Reshaping a nanobody against CopC

The target is the methionine-rich copper-binding protein CopC from Solirubrobacter: MRKQVTTALAATAAVSAIVTATAFAHTEVKSTYPSKNQSVSKKLSKVTVTFSGQIRSGTIKVTGPSGTISSGKGGRDPRDVKRIAVPIKSSKKAGTYTAKWTMKAADGHTQSGTFKFKIK

The starting nanobody, numbered sequentially along its chain, is: QVQLQESGGGLVEAGGSLRLSCLGSGLFFRPKETGWFRQAPGKEREFVASITKEYSTINYADSVKGRFTISRDNAKNTVYLQMSSLKPEDTAVYYCAGRLSRRRIVWGQGTQVTVSS

Predicted complex (target, then binder):
Amino acid sequence: MRKQVTTALAATAAVSAIVTATAFAHTEVKSTYPSKNQSVSKKLSKVTVTFSGQIRSGTIKVTGPSGTISSGKGGRDPRDVKRIAVPIKSSKKAGTYTAKWTMKAADGHTQSGTFKFKIK
Amino acid sequence: QVQLQESGGGLVEAGGSLRLSCLGSGLFFRPKETGWFRQAPGKEREFVASITKEYSTINYADSVKGRFTISRDNAKNTVYLQMSSLKPEDTAVYYCAGRLSRRRIVWGQGTQVTVSS
Repeated sequence: MRKQVTTALAATAAVSAIVTATAFAHTEVKSTYPSKNQSVSKKLSKVTVTFSGQIRSGTIKVTGPSGTISSGKGGRDPRDVKRIAVPIKSSKKAGTYTAKWTMKAADGHTQSGTFKFKIK
Repeated sequence: QVQLQESGGGLVEAGGSLRLSCLGSGLFFRPKETGWFRQAPGKEREFVASITKEYSTINYADSVKGRFTISRDNAKNTVYLQMSSLKPEDTAVYYCAGRLSRRRIVWGQGTQVTVSS
């Protein structure tokens, strides 16, 4: 990390040294279950979001043809400090569903996002 | 070469709204994360908001939560910052930035936002 920062590059001698710092220091989504656009059976019992780093808390709401199919708000997985999960109701129709999630990272920052999947 | 072009800045009264746009151009420009930063006179550049390509993960600085909304239109290769309930302390040059990799960030030239009381 330095800064005049940033580095000469490669580059120009004159002006450019504007930034070398990591401006986007955020915890990222590593994976979801179901995966984006994955088609899963009606036996689906939970939906998860796994992050690249440790989290403090989070929620997941899943909606689609049957309305809200997530049970409660979900929370951090007790077995994995990088994951949030929500149980899914047993009665649901086939179709496209949207998961909307929120998360509070270990450093206190809050994030949110969405993904879609299908139930057959 | 990759370029980001901000637009939509200007003078606005406190309580008002502005929408900033960040247009990406260039061959194969596909940032993993695009965001907004701002720099007020005499202050260091600070993070405002960002949105990722994968999973559309959105982050906001605490100072703008509930007032600013970031969004993306992939067809237009544009990221927007909708600013509402503007305050004089939001006055700054706003920069769009696109993260291409862990260490490679492309910056726009900035657009001035001035909020008068």

Every structure and outcome here is a computed prediction, with nothing measured in a laboratory.

The first variant makes two swaps in the binder's CDR2 loop, S50D and T57D. S50 rests against the target's F24, and T57 against its W101 and Q111. Does the binder become less sticky? Yes, it is predicted to, and no reliable binding pose emerges. Burying carboxylates beside aromatic rings is probably costly, though neither swap can be blamed alone.

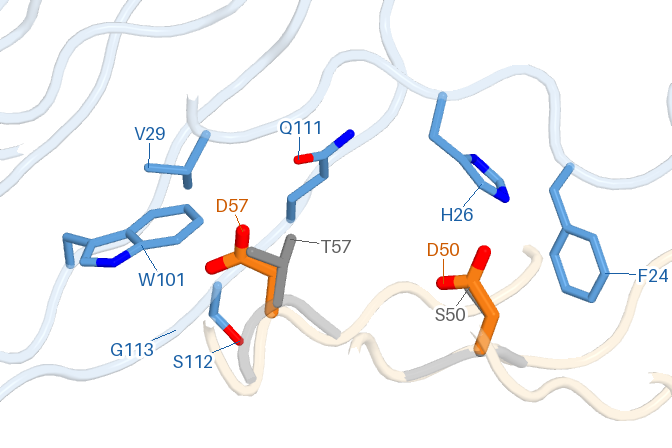
S50D and T57D are overlaid on the parent's pose, with old side chains gray, new ones orange, and target residues, including F24, W101 and Q111, blue. The close-ups each come from a single predicted structure, whose polar contacts are dashed; the description keeps to bonds found in a majority of the models.

R104D reverses a charge in the binder's CDR3, where the arginine has no lasting contact with the target. Would one anticipate weaker binding? No, comparable binding is predicted. The pose shifts, but the aspartate finds no steady partner either, and the parent sequence stays.

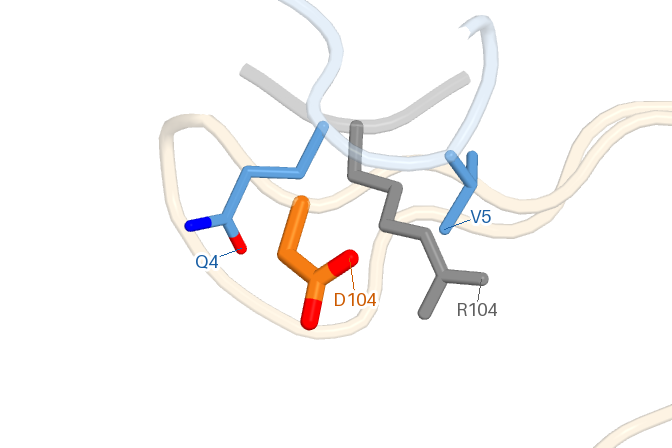
R104D is shown with the target's Q4 and V5.

Now take T57I with N59Q, both in CDR2. The binder's T57 meets the target's W101 and Q111, while N59 lies against the target's H26 and Q111, hydrogen bonding to the latter. What is the predicted effect? Negative. The binder cannot be placed with confidence. Both side chains grow, so crowding is plausible, but their effects cannot be separated.

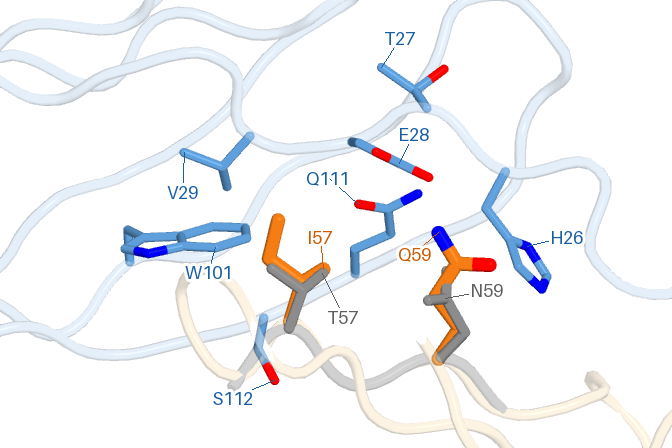
T57I and N59Q are overlaid on the parent's pose near the target's H26, W101 and Q111.

Another CDR2 variant pairs S50M, beside the target's F24, with I58Q, whose position makes a backbone-to-backbone hydrogen bond with the target's S112. Does this push predicted affinity up or down? Down, with no dependable pose. Glutamine could in principle keep that bond, so the cause may be methionine's bulk, the loss of isoleucine's preference for an extended backbone, or both.

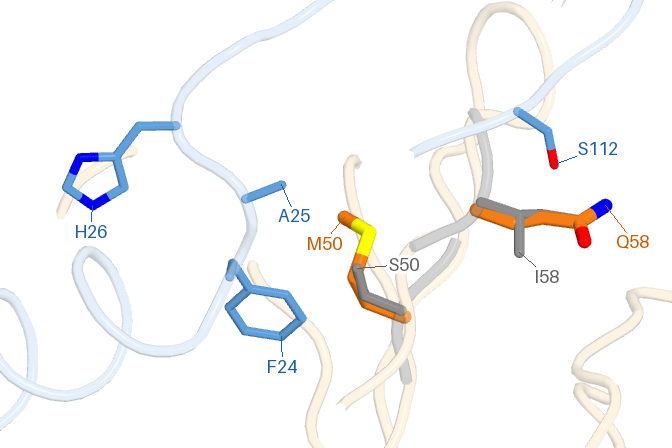
S50M and I58Q appear with the target's F24, H26 and S112.

R99I replaces a CDR3 arginine that leans on the target's F24 and forms a salt bridge with its E28. Does the variant show enhanced affinity? No, predicted affinity is diminished, and the pose becomes uncertain. Isoleucine is hydrophobic enough for an aromatic neighbour, but the site probably needs arginine's reach and charge.

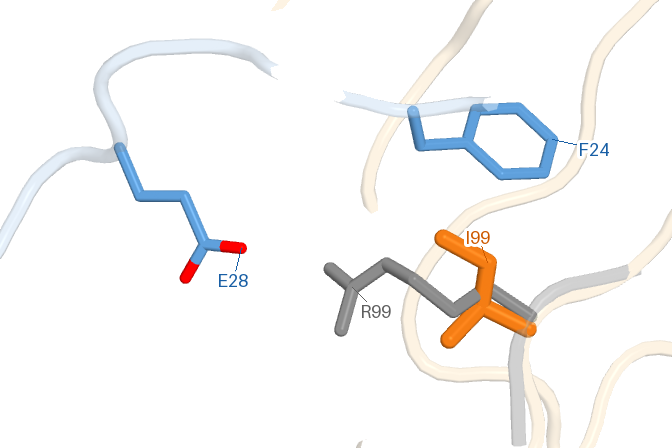
R99I is overlaid on the parent's pose beside the target's F24 and E28.

G35R puts a long, charged side chain in CDR1, where the binder's glycine only grazes the target's F24. Is predicted binding up, down or flat? Down. No convincing complex forms, perhaps because arginine fills space that the target's ring needs.

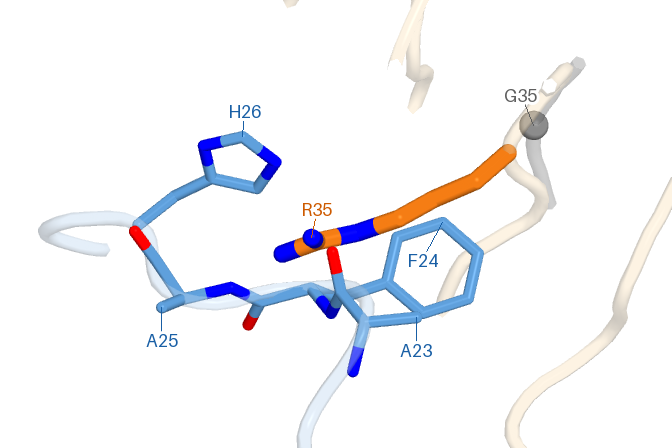
G35R is overlaid on the parent's pose near the target's A23 through H26.

The binder's S56, in CDR2, brushes the target's strand at S112 and G113. With S56Y, does the binder become less sticky? No, it is predicted to be about equally sticky. Tyrosine skims those residues and the target's T114, while the pose shifts and the binder's N59 loses its contact with target H26 and its hydrogen bond to target Q111. The ring seems to add little, and is not kept.

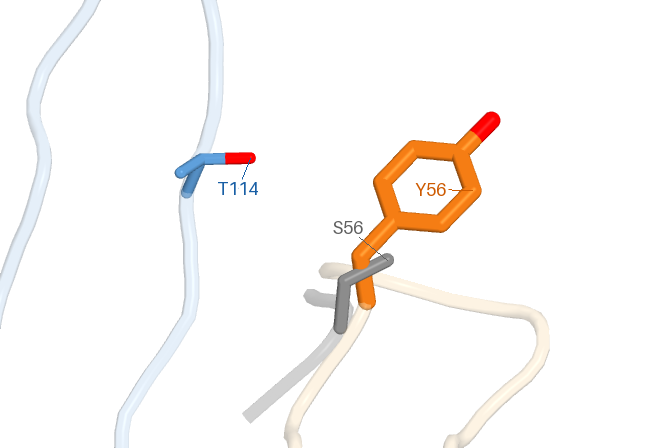
S56Y is shown with the target's T114.

T57I returns, this time with P31L in CDR1. The binder's P31 has no regular target partner, whereas T57 sits against the target's W101 and Q111. Would one expect poorer binding than the parent sequence gives? Yes, weaker binding is predicted, without a settled pose. Both variants containing T57I fare worse, which suggests that the smaller, polar threonine fits better, although neither isolates that swap.

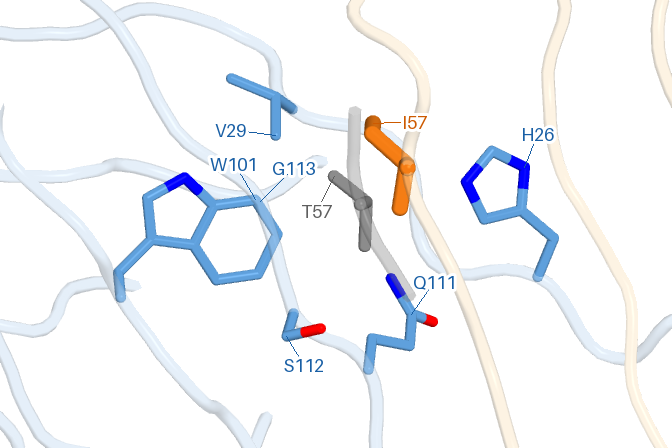
T57I appears among target residues including W101 and Q111.

N59D turns an amide into an acid at the CDR2 position that touches the target's H26 and hydrogen bonds to its Q111. How would you sum up the predicted effect? Negative, and the binder's placement is unreliable. Since the shape hardly changes, the likely trouble is a negative charge in a partly buried spot.

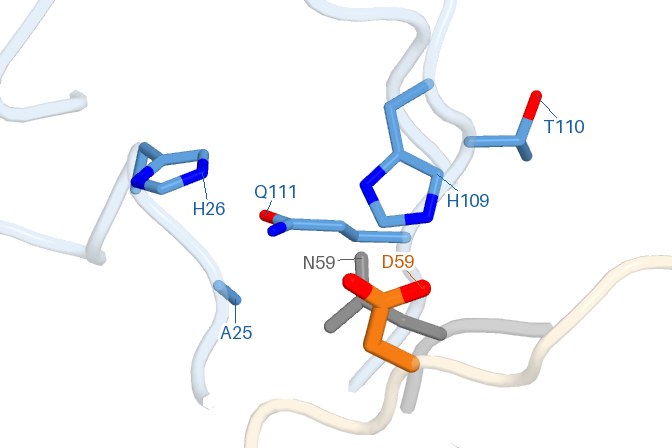
N59D appears with target residues including H26, H109 and Q111.

S50V offers the target's F24 a hydrophobic neighbour in place of the CDR2 serine it touches. Which way does affinity move? Down, in the prediction, with no trustworthy pose. Every variant replacing S50 has fared worse, and this one isolates the position. Perhaps only something as small as serine fits.

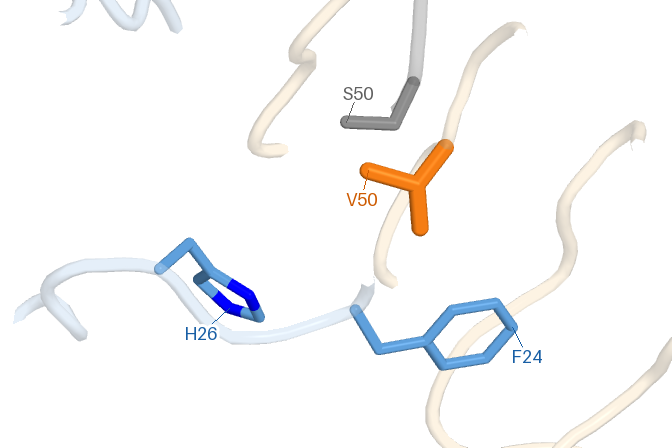
S50V is shown beside the target's F24 and H26.

S56E brings an acid to the CDR2 position that lightly meets the target's S112 and G113. Is affinity enhanced? No, it is predicted to be comparable. Glutamate hydrogen bonds to the target's T114 in a shifted pose, but that bond may merely replace one with water. The parent sequence stands.

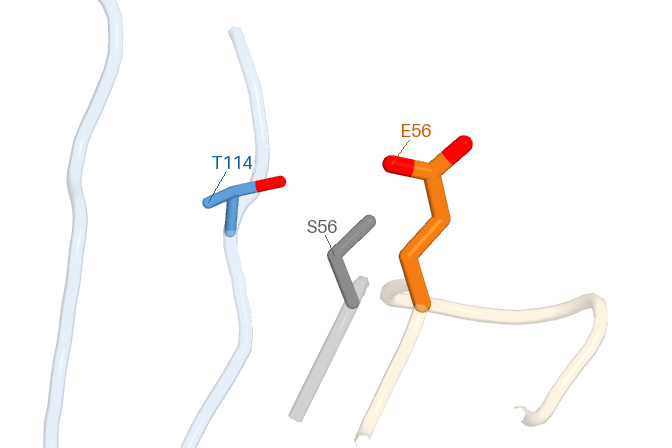
S56E is shown with the target's T114.

Now combine S56K, at that same light contact with the target's S112 and G113, with R104D, where the CDR3 arginine has no steady partner. Up, down or flat? Predicted binding goes up, and both swaps enter the parent sequence. Lysine only grazes the target's S112, G113 and T114, and aspartate remains unengaged, so these contacts do not explain the gain. Because R104D alone is neutral, lysine seems to matter, by itself or in combination.

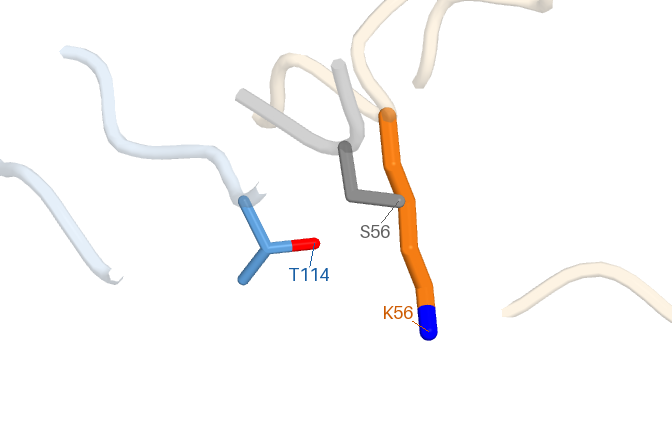
S56K is shown with the target's T114.

T34F enlarges a CDR1 residue at the fringe of the target's F24. Does the binder lose stickiness? Yes, it is predicted to. Phenylalanine makes no more of that contact than threonine does, and the binder's framework K65 loses a hydrogen bond to the target's T110. The effect may be indirect, through the binder's own packing.

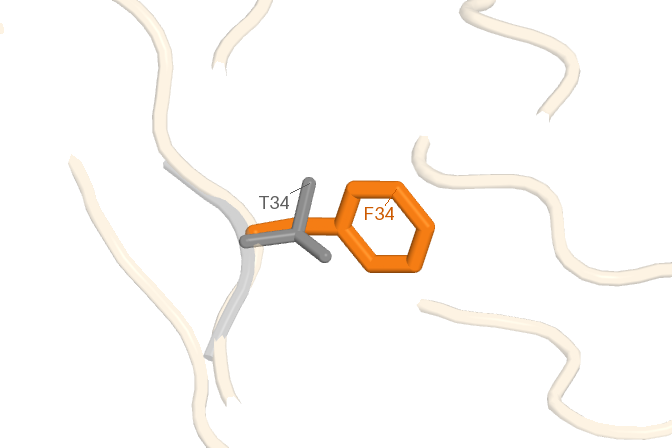
T34F is shown with no target residue near enough to draw.

A97M lengthens a CDR3 side chain that sits against the target's F24. Would one anticipate weaker binding? Yes, far weaker binding is predicted, and no credible pose remains. As at the binder's G35, a small residue probably leaves room for the ring.

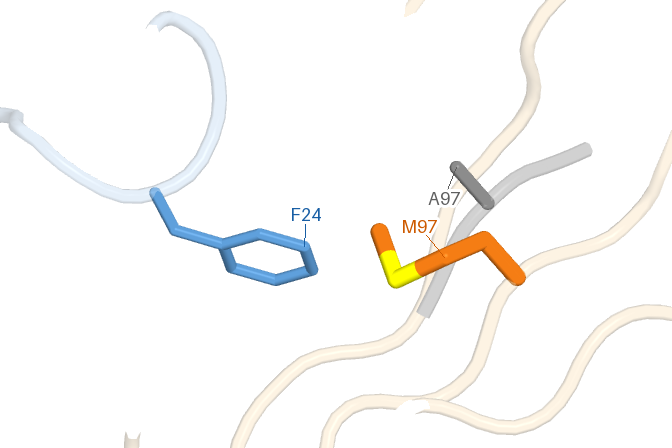
A97M appears beside the target's F24.

I105R changes another CDR3 residue in contact with the target's F24. What is the predicted effect? Negative. The pose is left in doubt, plausibly because a charged group replaces part of the ring's nonpolar surroundings.

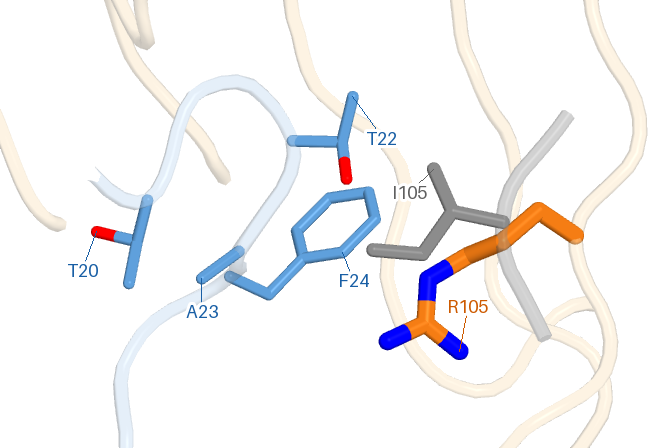
I105R appears with the target's T20, T22, A23 and F24.

T52I removes a hydroxyl and adds hydrocarbon at a CDR2 position with no consistent target contact. Would you say affinity rises or falls? It is predicted to rise, and the swap joins the parent sequence. Isoleucine rests against the target's E28. Elsewhere, binder F47 meets target H109 and binder E54 regains its starting salt bridge with target K36, although binder E33 comes near the like charge of target E28. The added contacts apparently outweigh that repulsion.

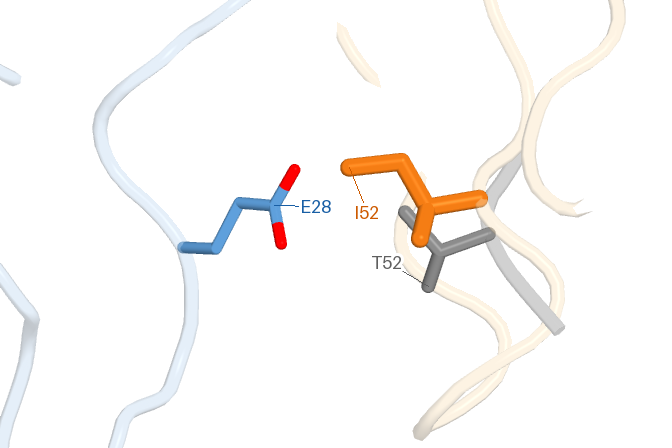
T52I is shown beside the target's E28.

N59V replaces the CDR2 asparagine that touches and hydrogen bonds to the target's Q111. Does this variant show enhanced affinity? Yes, predicted affinity is enhanced, and the swap is carried forward. Valine gives up the hydrogen bond but nestles against the target's H109 and Q111. Given the poorer results with aspartate and, in a double swap, glutamine, the position seems to prefer something compact and uncharged.

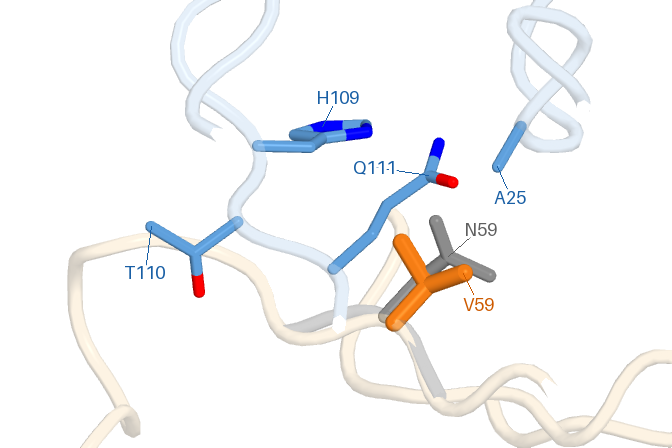
N59V appears with target residues including H109 and Q111.

G35D tries a shorter side chain than arginine, with the opposite charge, at the CDR1 glycine that just reaches the target's F24. Is binding up, down or flat? Far down, by prediction, with no reliable placement. Both charges fare badly here, suggesting either a lack of room or a site too buried for any charge.

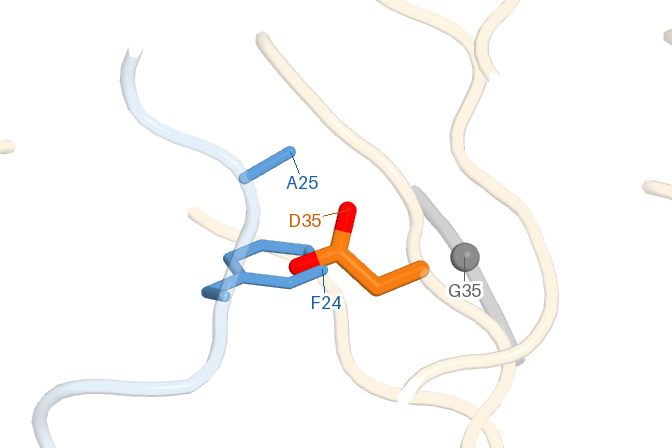
G35D is overlaid on the parent's pose near the target's F24 and A25.

Y55W enlarges a CDR2 aromatic that lies against the target's V29, T32, K36 and F115 and shares a backbone hydrogen bond with its T114. Does the binder become less sticky? Yes, it is predicted to be far less sticky. Tryptophan keeps all those contacts, but the neighbouring binder E54 loses its salt bridge with target K36. The larger ring may disturb that pairing, though this may not account for the whole drop.

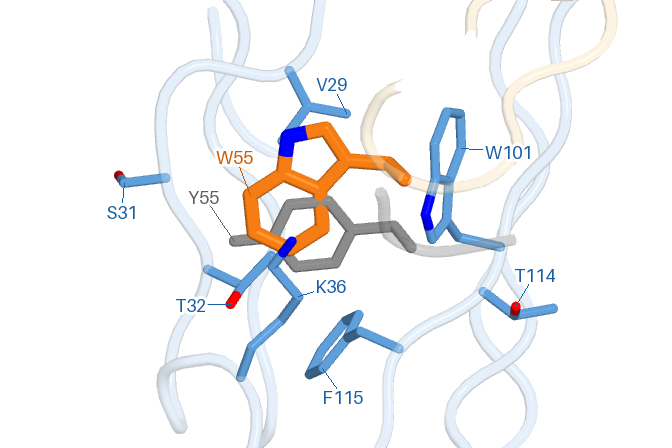
Y55W appears among target residues including V29, T32, K36 and F115.

The best design carries T52I, S56K, N59V and R104D, and is predicted to bind far better than the start, in a confidently modelled pose: QVQLQESGGGLVEAGGSLRLSCLGSGLFFRPKETGWFRQAPGKEREFVASIIKEYKTIVYADSVKGRFTISRDNAKNTVYLQMSSLKPEDTAVYYCAGRLSRRDIVWGQGTQVTVSS

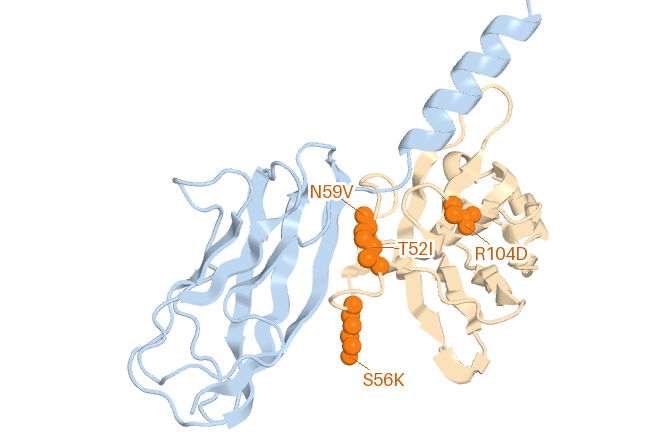
The final complex shows the target in pale blue and the binder in pale orange, with the side chains changed from the start as orange spheres.

So what does this target want from a binder? The predictions favor a pocket for the target's F24, lined by the binder's E33, F37, F47, S50 and R99, with that arginine also pairing with the target's E28. They favor keeping the binder's G35, S50 and A97 small and its position 105 nonpolar.

Along the target's strand, the modelled interface relies on backbone hydrogen bonds from the binder's Y55, I58 and Y60 to the target's T114, S112 and T110, respectively. Around these, the favored binder side chains are isoleucine at 52, tyrosine at 55, probably threonine at 57, and valine at 59, with the acids E54 and D62 meeting the target's K36 and K104. Binder positions 56 and 104 tolerate change, with lysine and aspartate favored together. The predictions argue against adding bulk or charge around the target's F24, placing an acid at binder position 59, or enlarging the binder's Y55 to tryptophan.